A nanobody against a helical surface of a DUF3052 protein

A proline set within a helix lay at the heart of the site, surrounded by leucines, alanines and an isoleucine, with glutamates and a lysine alongside. This surface belonged to the target, a DUF3052 domain-containing protein from the Terrabacteria group.

Target sequence: MADAWKKLMLHKAKRPLALNVPGGDYEKLLGSLPEGSVVETEPTGENGAYDFVHLFVTSVAELEEKGPLALAAIQHDGVLWFSYPKKTSKIKTDINRDAGWKIVRAAGYEAVTQVAIDETWSALRFRPASAIPTLTRSFTND

Starting nanobody sequence: QVQLQESGGGLVQPGGSLRLSCAASGTIKDLYFMGWYRQAPGKERELVASIFGEGGTFYAESVEGRFTISRDNVKNTLYLQMNSLKPEDTAMYYCRDLVRQSWGQGTQVTVSS

Backbone model:
């Protein structure tokens, strides 16, 4: 709610990319952006060009279609978020914190943190498995 | 810019096999993230298989165990080996460069009942 971009670590990003944003306006969705932030919405076609990527999806099918775009865009161990509808949002979905992530895990990533963006959207952060300290890997998934 | 050209589609009986090819023009060393998608008439396009930069692969549940994605960097070609084909595999199949978001024109696969 307040300070959504802080929970997302957006203020630390040098080149953020937001994909498939509900309503098409990331600043409006978050309520605000960090001062001076410019968030791109179309990837440049270069592998690993972004240190922050946030993709919104409403289904496993949509994640499988669009997730590879996010995975190609994010630099190694950049801040990678996937957002999906909360159960309380009334948006139909087959994704939750624990289900639907096979394609992301196949790319070598594991979930590490979940935050709420607003009353509709959760965000789940993924990191390369090789970058995750062994002590925190299973305890960061709520 | 990469241009992609699929081939290898056709008519096949259930239980048969086909090998799709996707020839890439341009700089193949930048084709780290590639995928095969398909679209049946009246349905949304869906991911079939993808291959990621360090060699990890993903398969849709409907094709896992039957289809194999691979690439040949010398020939600049992506492949989809399709075995044990079923009527529900009938679709237009597209190759995609995920980094550049480029699509091929598609190749038709028809599995007769």
């Amino acid at each position: 709610m307040a300070d959504a971009w802080k929970k997302l670590m957006l203020h630390k990003a040098k080149r953020p990319l937001a994909l498939n944003v509900p309503g098409g306006d990331y600043e409006k969705l978050l309520g605000s952006l960090p001062e001076g932030s410019v968030v791109e919405t179309e990837p440049t076609g270069e592998n690993g060009a972004y240190d922050f990527v946030h993709l919104f999806v409403t289904s496993v099918a949509e994640l499988e279609e669009k997730g590879p775009l996010a995975l190609a865009a994010i630099q190694h161990d950049g801040v990678l978020w996937f957002s999906y509808p909360k159960k309380t949002s009334k948006i139909k979905t087959d994704i939750n914190r624990d289900a639907g992530w096979k394609i992301v895990r196949a790319a070598g990533y594991e979930a590490v943190t979940q935050v709420a963006i607003d009353e509709t959207w959760s965000a789940l952060r993924f990191r390369p498995a090789s970058a995750i300290p062994t002590l925190t890997r299973s305890f960061t998934n709520d | 810019q990469v241009q992609l050209q699929e081939s290898g589609g056709g008519l096949v009986q259930p239980g048969g096999s086909l090998r799709l090819s996707c020839a890439a023009s341009g700089t193949i060393k930048d084709l780290y993230f590639m995928g095969w998608y398909r679209q049946a008439p009246g349905k949304e396009r869906e991911l079939v298989a993808s291959i990621f930069g360090e060699g990890g692969t993903f398969y849709a549940e409907s094709v896992e165990g039957r289809f194999t994605i691979s690439r040949d960097n010398v020939k600049n070609t992506l492949y989809l080996q399709m075995n044990s084909l079923k009527p529900e595999d009938t679709a237009m199949y597209y190759c995609r460069d995920l980094v550049r978001q480029s699509w091929g024109q598609g190749t038709q696969v028809t599995v007769s009942s």

All structures and effects on binding described here were a prediction model's plausible guesses, and none was measured. Numbering runs sequentially along each chain and follows no antibody scheme. Substitutions were always made in the binder, and each design was built on and compared with the best so far, called the reference.

In the starting model, binder F33 in CDR1 rested on target L71 and A72, while F52 and F58 in CDR2 covered the surface around target I103. CDR3 reached the proline, target P68, and its neighbor L69.

The first substitution, Q101Y in CDR3, was predicted to be neutral. Tyrosine lay against target P43 and L69 just as glutamine had, so the larger ring found no new partner.

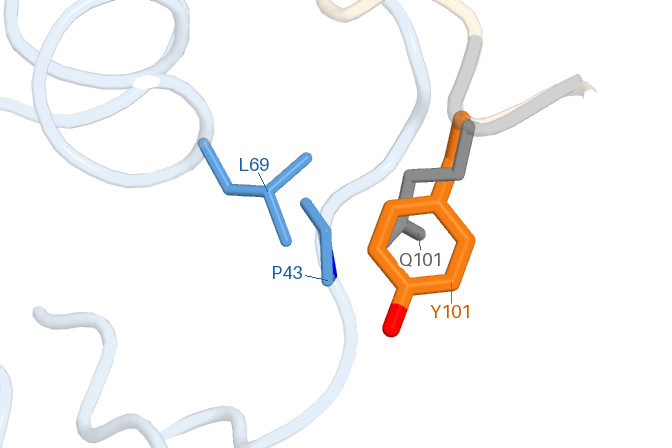
Q101Y beside target P43 and L69, with the old side chain gray, the new one orange and target residues blue. Dashes in these pictures mark polar contacts in a single prediction; the text counts only contacts that most of the models share.

Combining S50N in CDR2 with L98G in CDR3 also left the prediction unchanged. Asparagine grazed target P68, where serine had made no steady contact. Glycine gave up leucine's packing against that proline and only brushed target L69 and A72, suggesting that the leucine was dispensable in this combination.

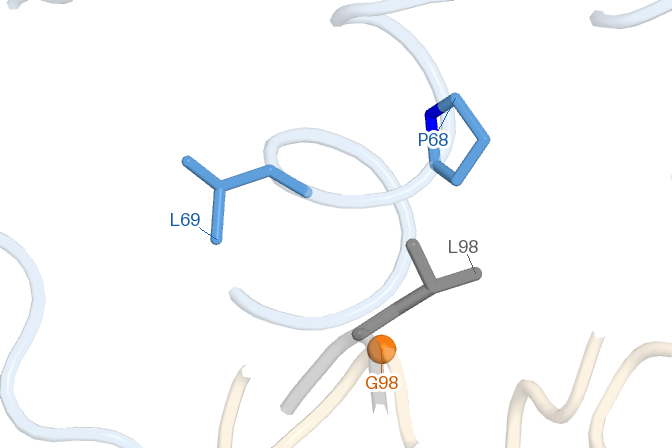
L98G beside target P68 and L69.

The CDR2 pair F52L and F58Y was neither favored nor disfavored by the calculation. Leucine kept target P68 and A107 but lost the phenylalanine's contacts with L71 and I103. Tyrosine preserved the packing at position 58 and added a hydrogen bond to target E64.

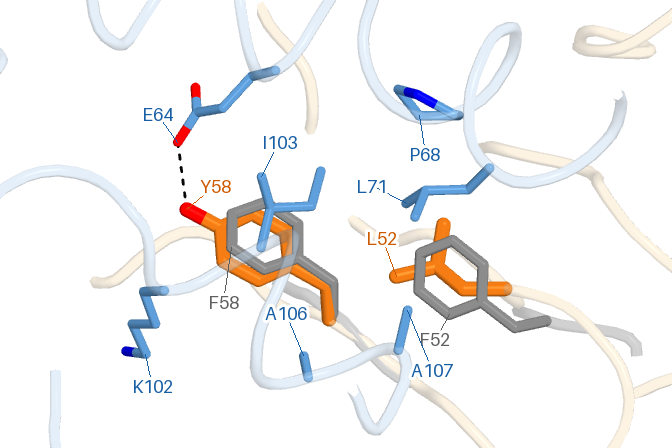
F52L and F58Y among target E64, P68, L71, K102, I103, A106 and A107.

F52Y with R96H in CDR3 was predicted to be deleterious. Tyrosine retained only target A107 from the hydrophobic patch, histidine lost arginine's faint contact with target E65, and binder L47 and Q101 lost their packing. A hydroxyl may have been unwelcome on this nonpolar surface, although neither substitution was tested alone.

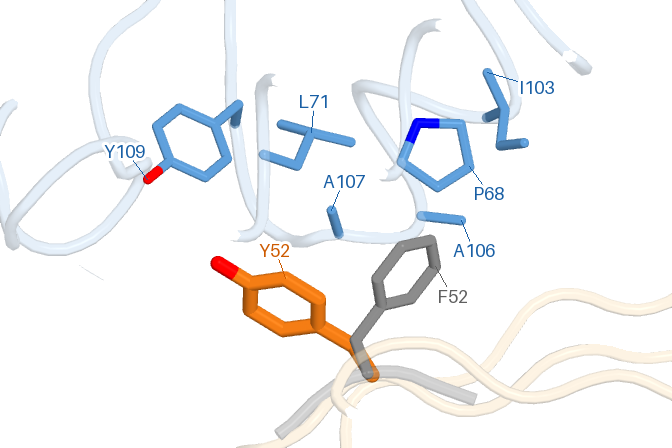
F52Y among target P68, L71, I103, A106, A107 and Y109.

For F58Y alone, the predicted effect was negligible. The ring still lay against target E64, K102, I103 and A106, and the hydrogen bond to the glutamate reappeared. The binder's own E64 lost its salt bridge to target K102, which may have offset the gain.

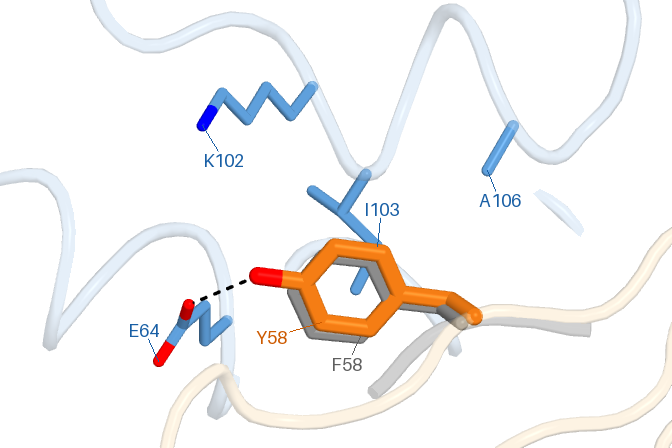
F58Y with target E64, K102, I103 and A106.

Y32M in CDR1 together with L98M was expected to bind about as well as the reference. Each methionine took over its predecessor's role, one skimming target N47 and the other providing a similar hydrophobic contact with target P68.

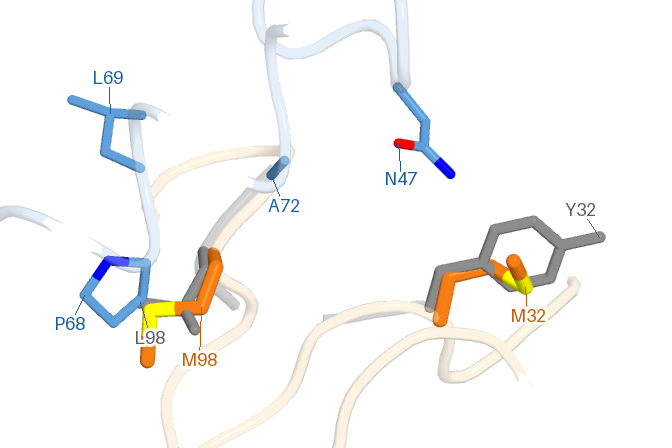
Y32M and L98M near target N47, P68, L69 and A72.

The design carrying F58W and Q101K was predicted to bind more weakly. Tryptophan reached only the residues that phenylalanine had, while lysine lost target P43 and scarcely met L69. Binder L47 also came away from target E64. Either the added bulk or a charge beside nonpolar residues could have been responsible.

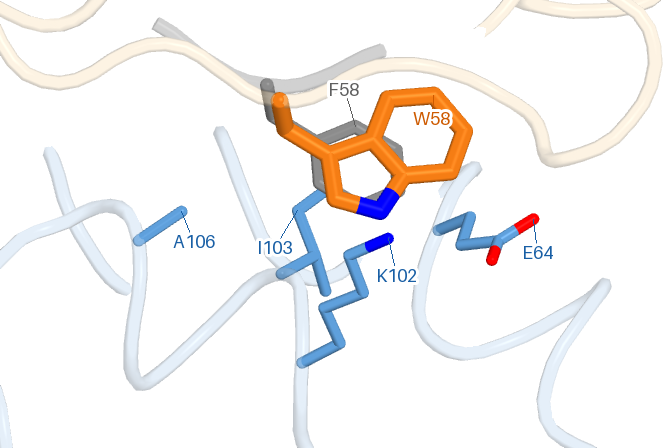
F58W with target E64, K102, I103 and A106.

F58S was predicted to be neutral. Serine kept only light contact with target K102 and A106, but the nanobody shifted and binder Y59 gained a backbone hydrogen bond to K102. This rearrangement may have compensated for the missing ring. The starting design remained the reference.

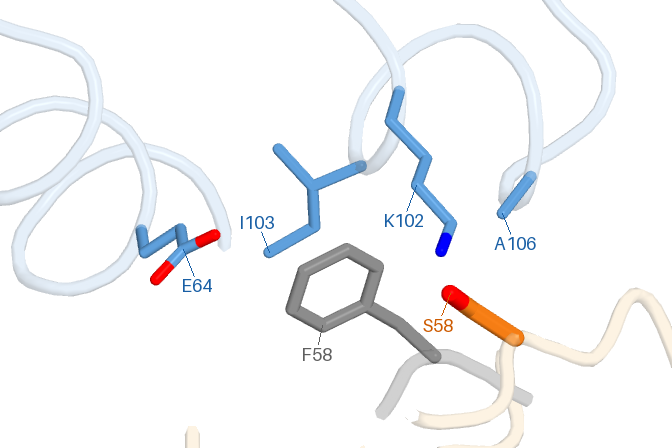
F58S with target E64, K102, I103 and A106.

Y32K was favored by the calculation and became the reference. Tyrosine had only grazed target N47, and lysine made no steady contact at all, so the contacts did not explain the improvement.

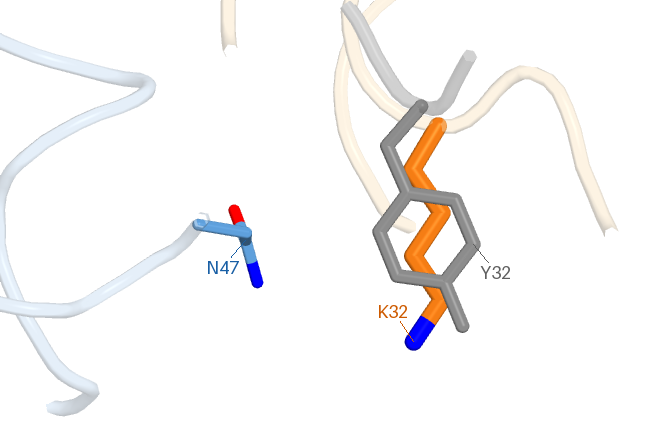
Y32K near target N47.

Adding F52L and T57R in CDR2 had a positive predicted effect, and both were carried forward. Leucine sat against target P68, A106 and A107, giving up L71 and I103, while arginine touched A106 as lightly as threonine had. Elsewhere, binder Y59 formed its backbone hydrogen bond to target K102, and binder R96 formed a salt bridge with target E65. These polar contacts may have supplied the gain, which could not be assigned to either substitution alone.

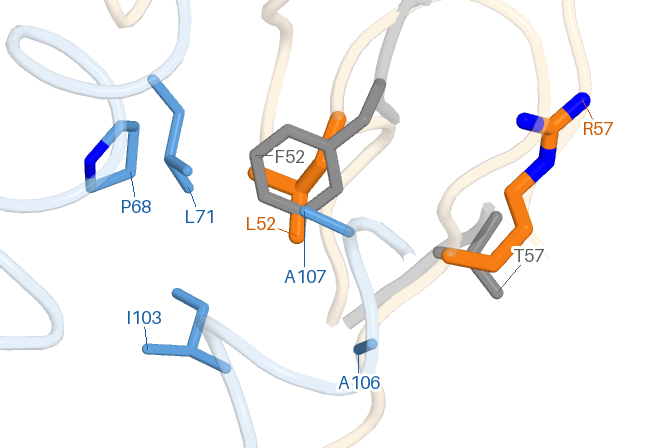
F52L and T57R among target P68, L71, I103, A106 and A107.

I28P in CDR1 made no appreciable difference to the prediction and was not kept. Neither residue made steady contact with the target, and the loop apparently tolerated proline's restricted backbone.

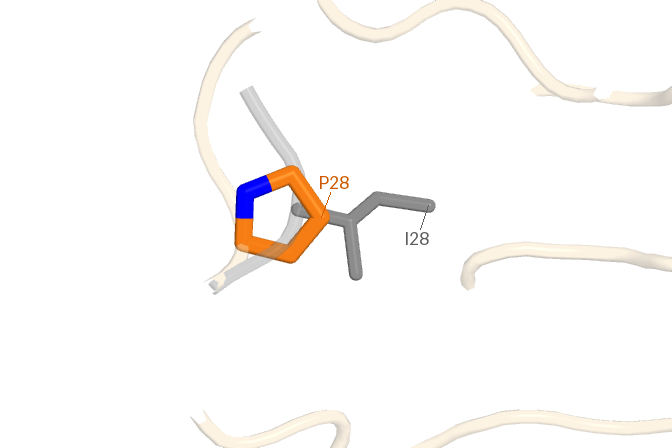
I28P, with no target residue close enough to be drawn.

With F33W and R96V, the nanobody was predicted to bind far more tightly, and this design became the reference. Tryptophan kept target L71 and A72 and exchanged N47 for P68, plausibly because its broad ring could span more of the nonpolar helix face. Valine made no steady contact, removing the salt bridge to target E65. However, binder Q101 now hydrogen bonded to that glutamate's backbone, and binder framework residue E61 gained a salt bridge to target K102. The contributions of the two substitutions were not separated.

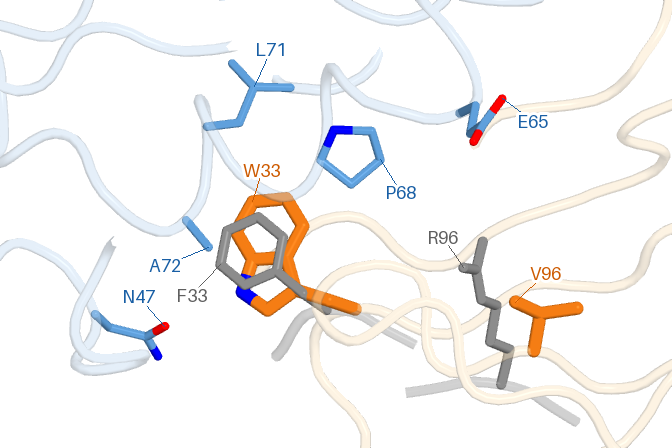
F33W and R96V among target N47, E65, P68, L71 and A72.

W33T with S50L was strongly disfavored by the calculation. Threonine held only target A72, losing P68 and L71. Leucine at position 50 picked up the proline, but binder L52 lost target I103 and the hydrogen bond from binder Y59 disappeared. Reaching the proline from another position apparently did not make up for these losses.

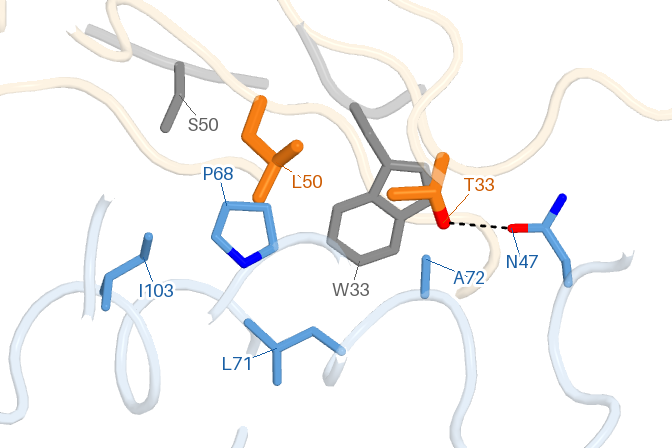
W33T and S50L among target N47, P68, L71, A72 and I103.

The combination of W33V and F58W was expected to be a much weaker binder. The model could not place it reliably on the target, so no contacts could be used to explain the result.

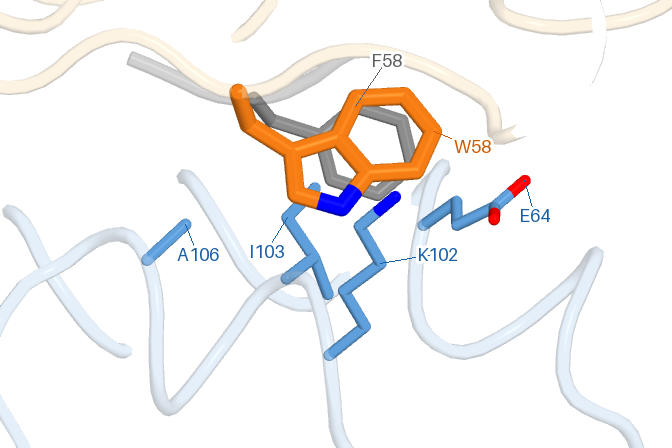
F58W, laid onto the reference pose, with target E64, K102, I103 and A106.

For F58L with Q101I, the predicted effect was strongly negative. Leucine kept target K102 and I103 and added A106, but isoleucine, lacking a polar side chain, lost the hydrogen bond to the backbone of target E65. Target K102 also lost its bonds to binder Y59, E61 and E64. The loss of this polar network was a likely cause, whichever substitution triggered it.

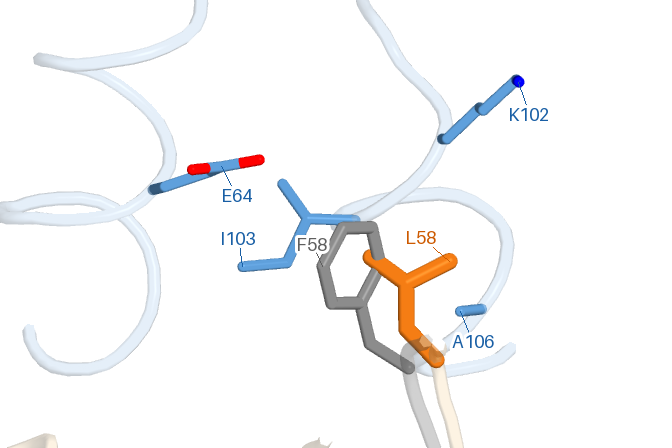
F58L with target E64, K102, I103 and A106.

L52A was predicted to be deleterious. Leucine had covered target I103, A106 and A107, whereas alanine seemed too short to hold any of them. Binder W33 gained contact with A107, but the salt bridge from binder E61 to target K102 was lost.

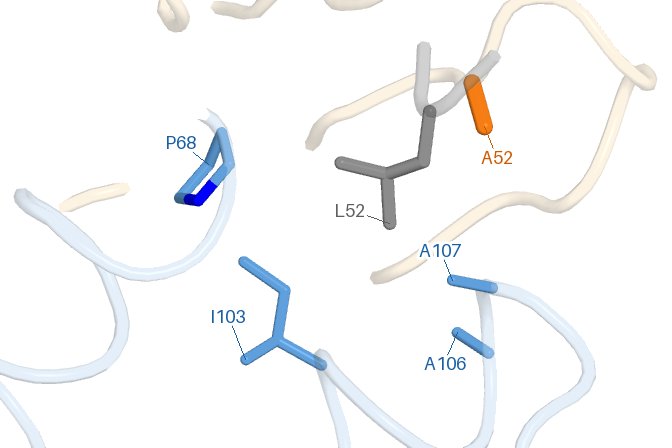
L52A near target P68, I103, A106 and A107.

W33Q was predicted to bind far more weakly. Glutamine kept target A72 and hydrogen bonded to N47, but left P68 and L71, while binder Y59 and E61 lost their bonds to target K102. The new hydrogen bond appeared to be a poor exchange for broad aromatic packing.

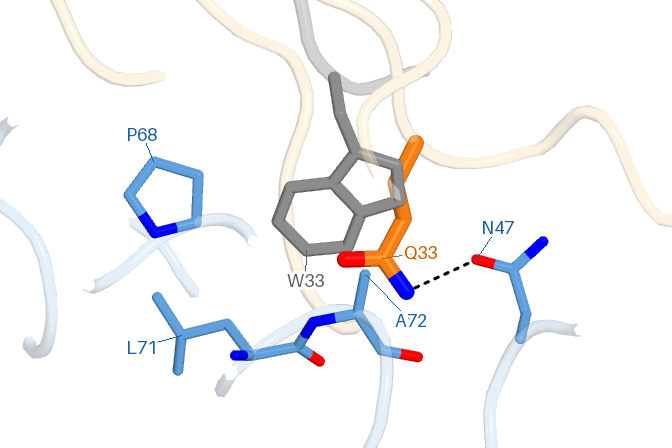
W33Q among target N47, P68, L71 and A72.

The calculation also strongly disfavored W33V alone. Valine reached only target A72, and the polar bonds made by binder E61 and Q101 disappeared. Since a small hydrophobic residue fared poorly here, as the polar ones had, the position seemed to require size and a flat surface as well as hydrophobicity.

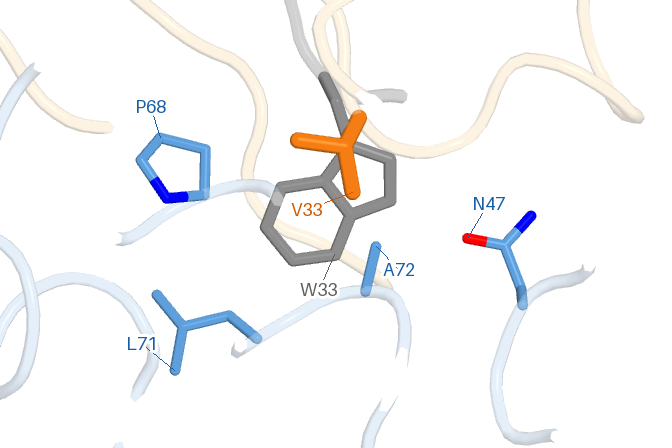
W33V among target N47, P68, L71 and A72.

The best design overall therefore carried Y32K, F33W, F52L, T57R and R96V. It was predicted to bind far more tightly than the starting nanobody, and its interface was modelled with confidence.

Final sequence: QVQLQESGGGLVQPGGSLRLSCAASGTIKDLKWMGWYRQAPGKERELVASILGEGGRFYAESVEGRFTISRDNVKNTLYLQMNSLKPEDTAMYYCVDLVRQSWGQGTQVTVSS

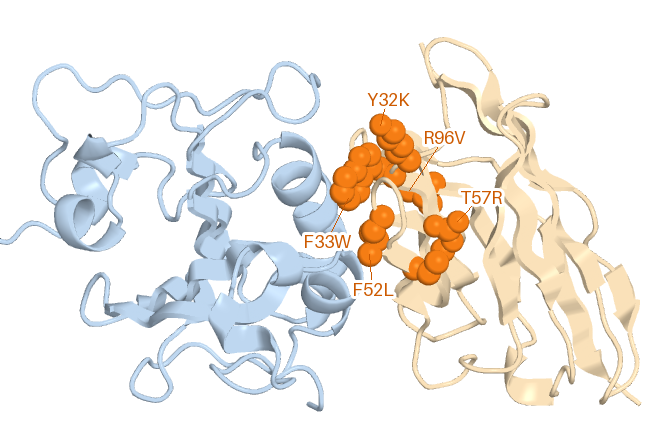
The final complex, with the target pale blue, the binder pale orange and the side chains that differ from the start shown as orange spheres.

Taken together, the predictions favored hydrophobic coverage of the target's helices. Binder position 33 was best served by tryptophan across target P68, L71 and A72, and position 52 by a nonpolar side chain large enough, like leucine, to reach target I103, A106 and A107. Binder L47, F58, L98 and V99 completed the packing. Around this core, the favored design engaged target K102 through binder E61, E64 and the backbone of Y59, and target E65 through a salt bridge from binder R45 and a hydrogen bond from binder Q101. Lysine was preferred at binder position 32, without an evident structural reason.

The predictions argued against small or polar residues at position 33 and against shortening position 52 to alanine. Positions 58 and 101 tolerated the single substitutions tried in the starting design, but both paired changes there were disfavored, which supported keeping phenylalanine and glutamine once the polar network had formed.